# A minibinder interface with an Acinetobacter excinuclease

## The starting interface

The starting design is a 63-residue helical minibinder directed against an excinuclease from Acinetobacter.

Target sequence: MLLKKIYLAAVLGLIGASSAYAADEAHDFNFREAVDRAVADGVLDGSVKFYLAGTRSGGKAIARGLVTNKKTNGFGKSAEKACDHVLRSALIQFQNTAKARGANAVTNLVSYYKSNTSKSTTTYECHKGTAIAGVALKGDIVRF

Starting binder sequence: DKAYMKALDDFLDAVNPKDDSPEGKERLRRAFERFMSLGKDAAPPAMLREATQLYLDAMYGGQ

Predicted structure:
């Protein structure tokens, strides 16, 4: 009885403390530069174009509100390096989904970390703790 | 090359993409337990804390 009460309190305390301390550092990095590097490095093939919300209109919508949420090991790496890596993982997933469904662009891209929309016309949001980095994106696949 | 680093990568792959089926949750649990088994005495404390937070959020966070 007492041991179960102590265990429950310890678990709740750990979860509560983790929630209070769970604010990774948010970083904003240049989106166009990161996409251009990914194409230059051959990680993206260039067949699917990527546009932040407010930077491109039009196209025939094939699917709206697609979410990609990626995590990576960033221990011992700078936020810039870890975030660039995890962004590439998210962009690859969008590229593959777009190609499979006949889209040639992803538009209306916003950051969507923990379902919280953050709009920028120039940057993407990445969250990095000491060890783990994450990017969440939401966007529409379209055909121009 | 440290075994817990590979186990961390495998755990992060199991959470990406998230699979809420019973089978997916079991794969995630096994991957997390393997990481903790290999890492509890070797991995940096921040890595253990952040992986644990991610696991709890994925399993119990009401996503």

All structures here are computed, and every statement about binding is a prediction drawn from the modelled interface, not a measurement.

The binder meets the target mainly through helices 1 and 3. On helix 1, Leu8 rests against target Asn73, Leu12 against Thr72, Asn73 and Ile132, and Asn16 against Lys70, all in the target's strands. Binder Pro44, in the loop before helix 3, lies on target Phe75. Along helix 3, Ala46 meets target Thr130, Met47 meets Phe75 and Ala131, and Leu54 meets Lys71. Binder Glu50 lies along the target from Gly129 to Ile132 and hydrogen bonds to the backbone of Thr130, Ala131 and Ile132.

## The contact faces of helices 3 and 1

E50T is predicted to weaken binding greatly relative to the starting design, which remains the current lead. The variant cannot be placed on the target reliably, so its contacts are unknown. Threonine is short and branched, and probably cannot reach the target backbone that glutamate bonds to.

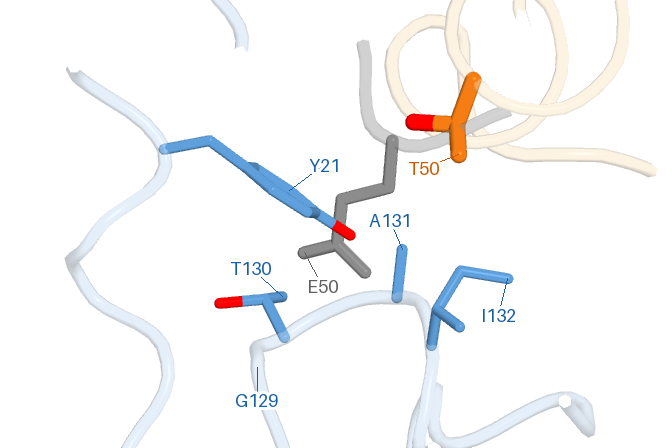
E50T, with the old side chain in gray, the new one in orange, and target residues Tyr21 and Gly129 to Ile132 in blue. The close-ups each come from a single predicted structure, whose polar contacts are dashed; the text goes by what most predictions agree on, which may be fewer bonds.

As a variant of the current lead, M47V is a weaker binder in the prediction and is set aside. Valine touches target Phe75 and Ala131 just as methionine does, so no lost partner explains the result. A long, flexible, nonpolar side chain may simply fill the space between these loop residues better.

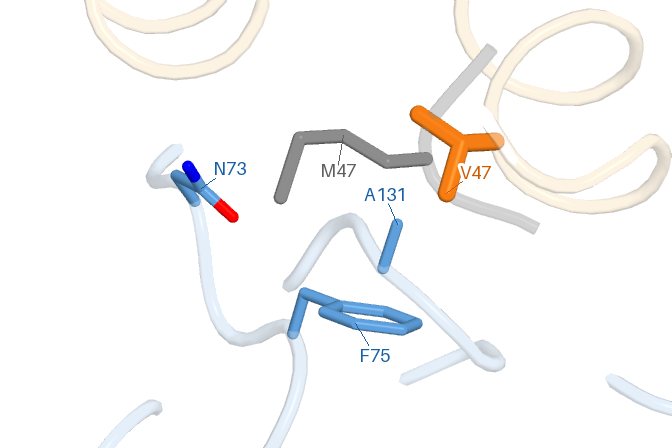
M47V beside target Asn73, Phe75 and Ala131.

For the L8F variant, binding is expected to be much stronger than the current lead's. Leucine at this helix 1 position reaches only target Asn73, whereas phenylalanine also reaches Ala131 and Ile132. Elsewhere, binder Asp9 gains a hydrogen bond to target Asn73, and binder Leu54 comes against target Ile132. The larger ring plausibly covers more nonpolar surface and helps both helices settle. L8F is carried forward, and this variant becomes the current lead.

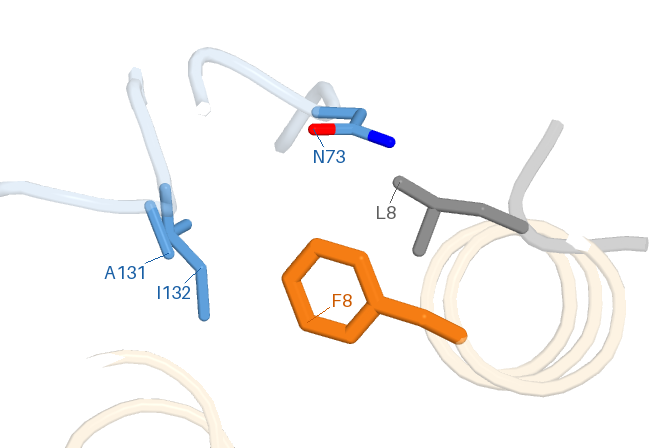
L8F beside target Asn73, Ala131 and Ile132.

Were the binder to take on E50S, the predicted result would be a large loss of binding. Serine retains only the contact with target Ile132, the hydrogen bonds to the target backbone disappear, and the binder shifts position. A hydroxyl can form such bonds, but on so short a side chain it apparently cannot span the gap. The lead keeps Glu50.

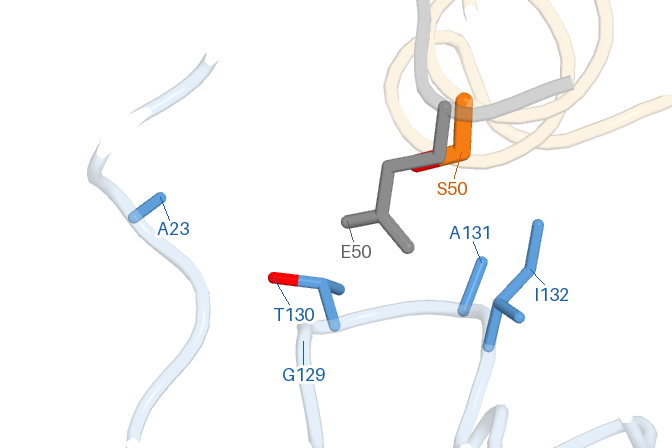
E50S with target Ala23 and Gly129 to Ile132.

With Q63N in place, the binder is predicted to hold the target about as before. The C-terminal glutamine lies against target Lys114 and hydrogen bonds to its backbone. Asparagine, one methylene shorter, stays against Lys114 but bonds to the backbone of target Tyr112 instead. The exchange appears to be an even one, and it is not retained.

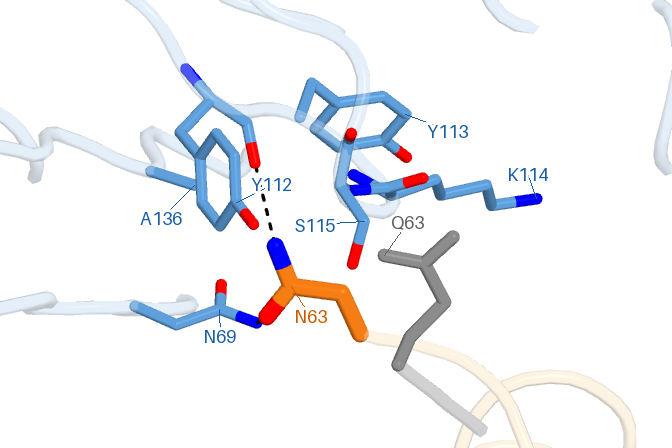
Q63N among target residues including Tyr112, Tyr113, Lys114 and Ser115.

## In and around helix 3

For L48M, the computed binding is essentially unchanged relative to the current lead. Neither leucine nor methionine makes a lasting contact with the target from this helix 3 position. The binder does shift, but one nonpolar side chain seems to serve as well as the other, and Leu48 stays.

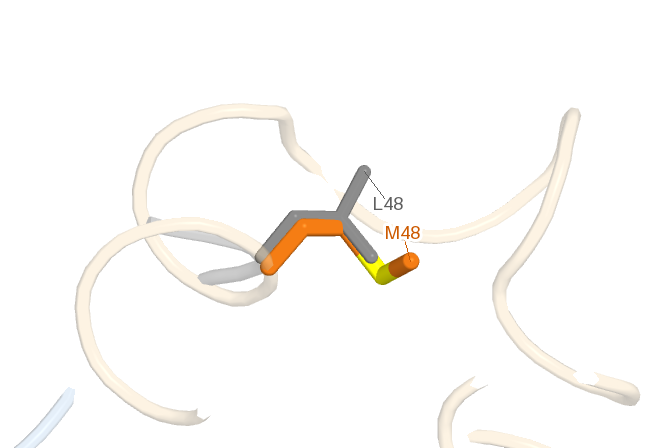
L48M, with no target residue near enough to be drawn.

The E50Q variant is modelled as a weaker binder than the current lead and is not kept. Glutamine still touches target Gly129, Ala131 and Ile132 and bonds to the backbone of Ala131 and Ile132, but it loses both the contact and the hydrogen bond with Thr130. Its length matches glutamate's, which may be why the penalty is milder than for threonine or serine. The remaining deficit suggests that a carboxylate, which accepts hydrogen bonds on both oxygens, suits this backbone better than a neutral amide.

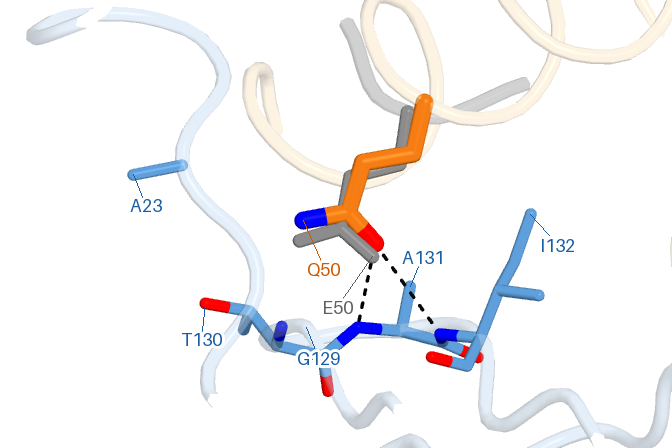
E50Q with target Ala23 and Gly129 to Ile132.

For K40G, binding is expected to be weaker than the current lead's, so Lys40 stays. Neither residue has a persistent target contact from this site in helix 2, which leaves the result unexplained by the interface. Glycine favors helices poorly and might loosen the binder's own fold.

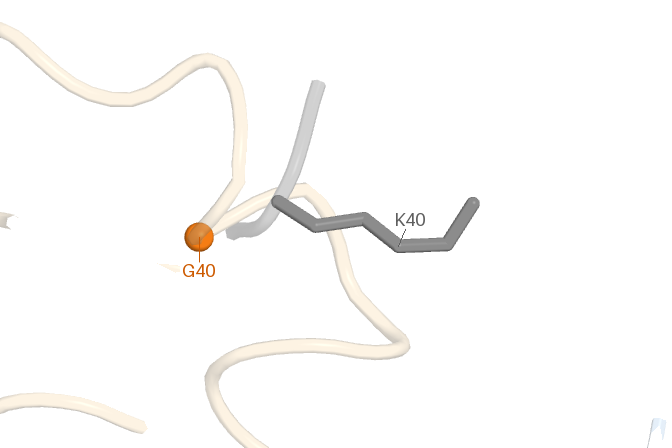
K40G, with no target residue within drawing range.

Introducing A51V would leave predicted binding about the same. Alanine and valine alike only graze target Ile132 from helix 3, while binder Leu54 loses its contact with that residue. The added bulk appears to bring no useful packing, and the lead retains Ala51.

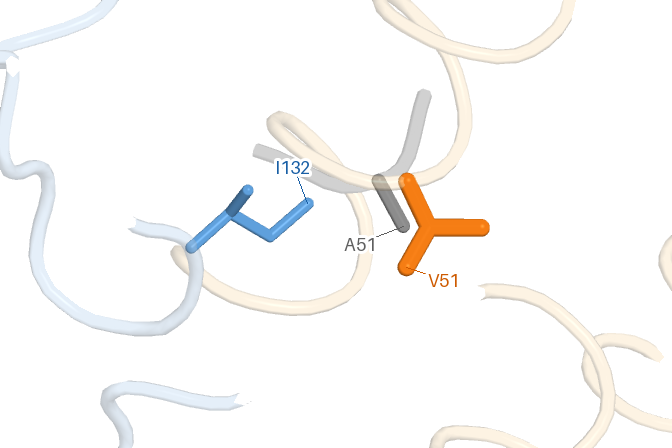
A51V beside target Ile132.

## The end of helix 1 and the other helices

Once P17A is introduced, the binder is predicted to bind the target more tightly. Proline, at the end of helix 1, brushes target Lys70, while alanine has no consistent contact of its own. The gains lie on either side: binder Asn16 forms a hydrogen bond from its backbone to target Lys70, and binder Lys18 comes to rest on target Asn69. Removing the constraint of the proline ring may let this segment fit the target strand more closely. The variant, carrying L8F+P17A, becomes the current lead.

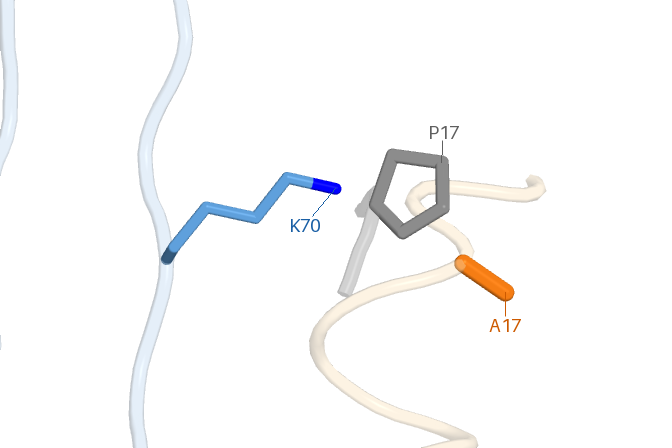
P17A beside target Lys70.

M47R sharply weakens computed binding relative to the current lead and is dropped. Arginine still lies against target Phe75 and Ala131, and binder Asp57 gains a salt bridge with target Lys114. On helix 1, however, Phe8 loses target Ala131, Asp9 loses its hydrogen bond to target Asn73, and Leu12 loses target Ile132. A bulky charged group in this nonpolar site probably disturbs the neighboring packing. Together with M47V, this suggests that the position needs both length and nonpolar character.

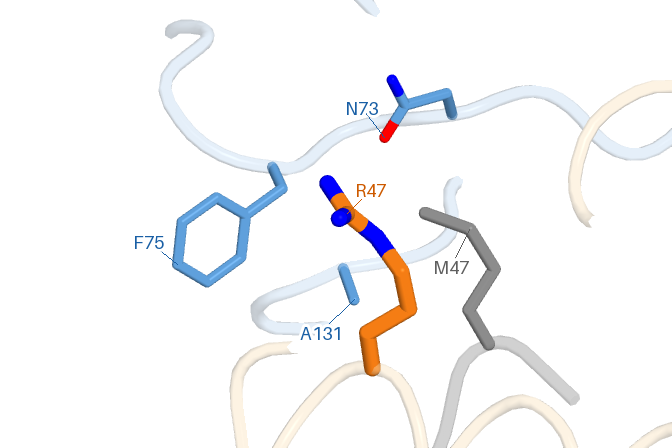
M47R beside target Asn73, Phe75 and Ala131.

As a variant of the current lead, G39A is predicted to be about equally effective. Neither glycine nor alanine engages the target from this helix 2 position. The backbone hydrogen bond from binder Asn16 to target Lys70 is lost without evident cost, so that bond alone may not account for the benefit of P17A. Gly39 is retained.

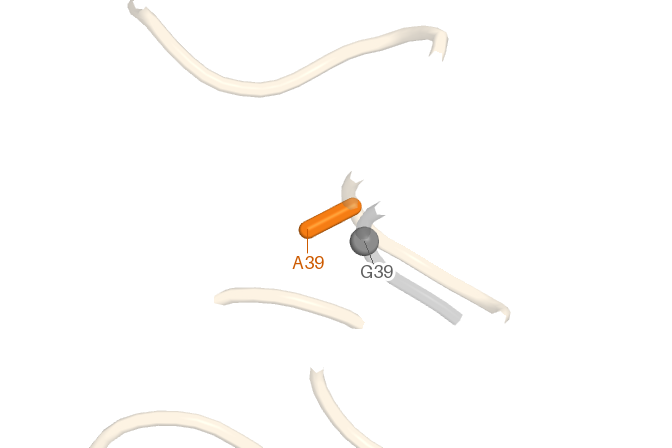
G39A, with no target residue close enough to appear.

For the Q53D variant, binding is expected to be on par with the current lead's. Although the position belongs to helix 3, neither side chain holds a stable contact with the target, so the added negative charge probably has little to act on. The lead is unchanged.

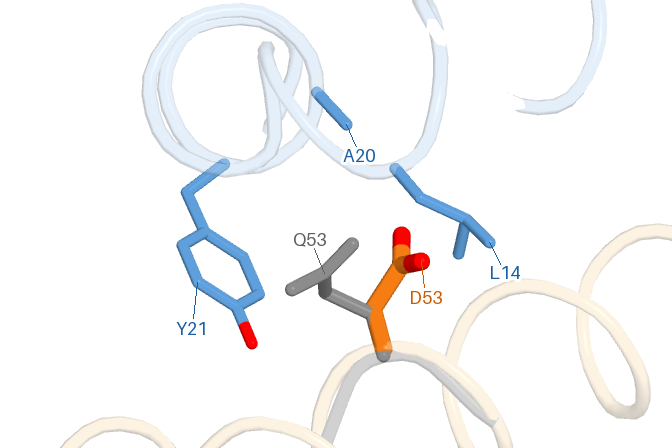
Q53D, with the old binder overlaid on the new pose and target Leu14, Ala20 and Tyr21 shown.

Were the binder to take on E50M, the modelled result would be a severe loss of binding. Methionine touches target Ala131 and Ile132 but gives up Gly129, Thr130 and all of glutamate's hydrogen bonds to the backbone. The binder shifts, its Phe8 loses target Ala131, and its Asn16 loses the backbone bond to target Lys70. Binder Lys18 leaves target Asn69 and approaches the like-charged Lys71, while binder Gln53 picks up target Tyr21. Length without a suitable polar tip appears insufficient here, and Glu50 stays.

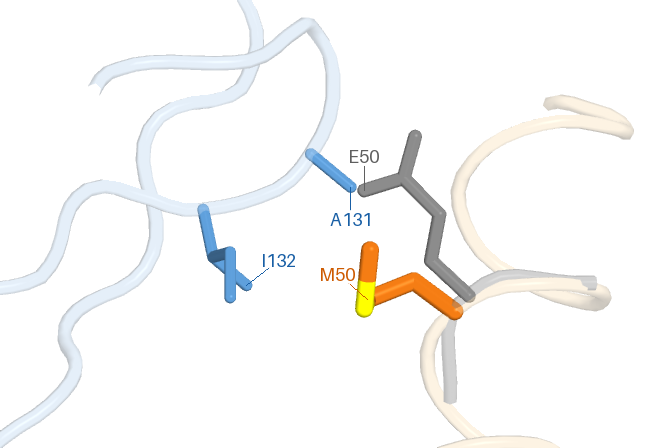
E50M beside target Ala131 and Ile132, with the old binder overlaid on the new pose.

## The loops and the rim of the interface

With P44F, the binder is predicted to hold the target more loosely, and the substitution is not kept. Proline and phenylalanine both lie against target Phe75, so the contacts offer no explanation. Proline may hold the loop before helix 3 in a useful shape, a role that an aromatic ring would not fill.

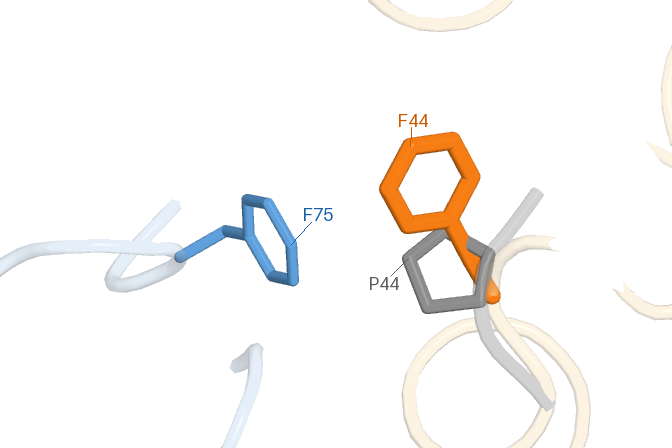
P44F beside target Phe75, with the old binder superimposed on the new pose.

Q63V leaves computed binding about level with the current lead. In this lead, the terminal glutamine only skims target Lys114 and Ser115, and valine makes no sustained contact. As with Q63N, the identity of the terminal residue seems to matter little. Gln63 stays.

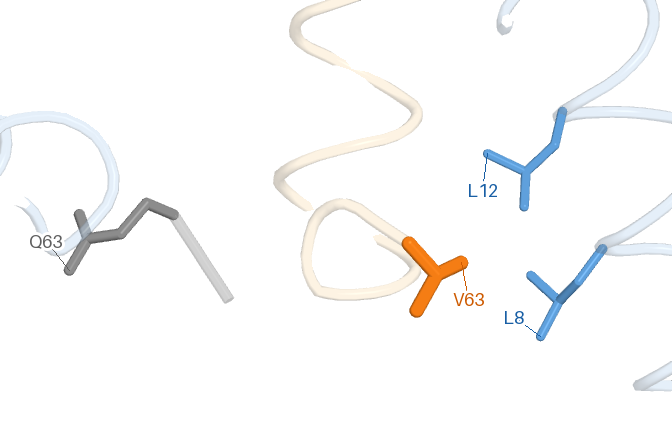
Q63V, with the old binder overlaid on the new pose and the target's own Leu8 and Leu12 shown.

The V15S variant is expected to bind about as well as the current lead. Valine makes only glancing contact with target Lys71 from helix 1, and the smaller, polar serine has no regular partner on the target. That marginal contact appears dispensable, and the substitution is not carried forward.

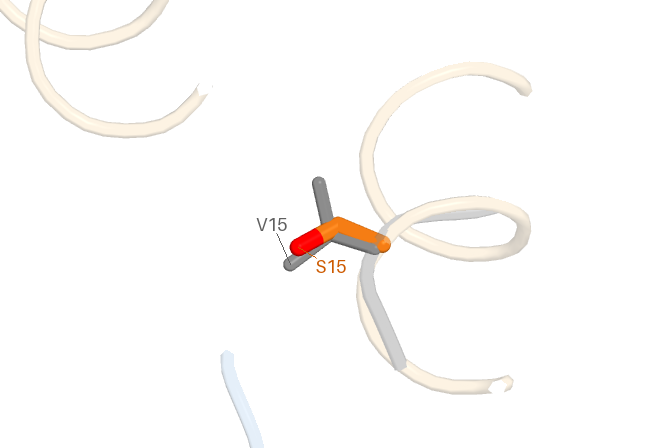
V15S, with the old binder superimposed on the new pose and no target residue near enough to be drawn.

## The interface as a whole

The best design overall is L8F+P17A. It is predicted to bind far more strongly than the starting design, and its interface is modelled with confidence.

Final binder sequence: DKAYMKAFDDFLDAVNAKDDSPEGKERLRRAFERFMSLGKDAAPPAMLREATQLYLDAMYGGQ

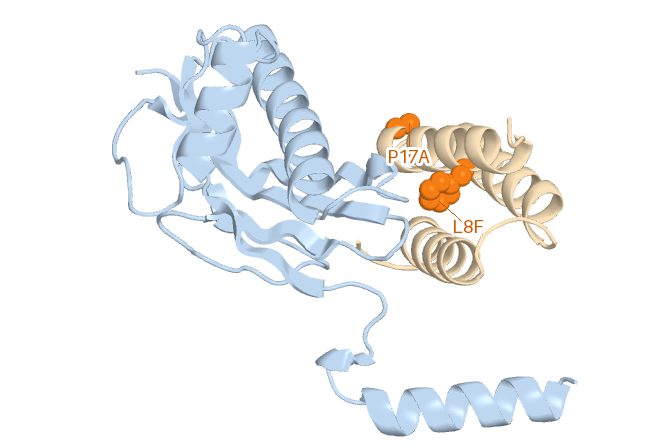
The whole final complex, with the target in pale blue, the binder in pale orange, and the side chains changed by L8F+P17A as orange spheres.

The predictions favor a binder that combines a polar anchor with nonpolar packing around it. The anchor is binder Glu50, whose reach and carboxylate appear matched to the backbone of target Thr130, Ala131 and Ile132. Nearby, they favor an aromatic ring at binder position 8 against target Asn73, Ala131 and Ile132, a long nonpolar methionine at position 47 against target Phe75 and Ala131, and proline at position 44 beside Phe75. Binder Asp9, Leu12, Ala46 and Leu54 add to this surface, although no substitution tests them directly. At the end of helix 1, alanine is preferred to proline at position 17, probably because it lets binder Asn16 and Lys18 settle along target Asn69 to Lys71.

The substitutions tried at binder positions 15, 39, 48, 51, 53 and 63 make little predicted difference. The predictions argue most strongly against a short or nonpolar side chain at position 50 and arginine at position 47. They also disfavor glutamine at 50, valine at 47, phenylalanine at 44 and, even away from the target, glycine at 40.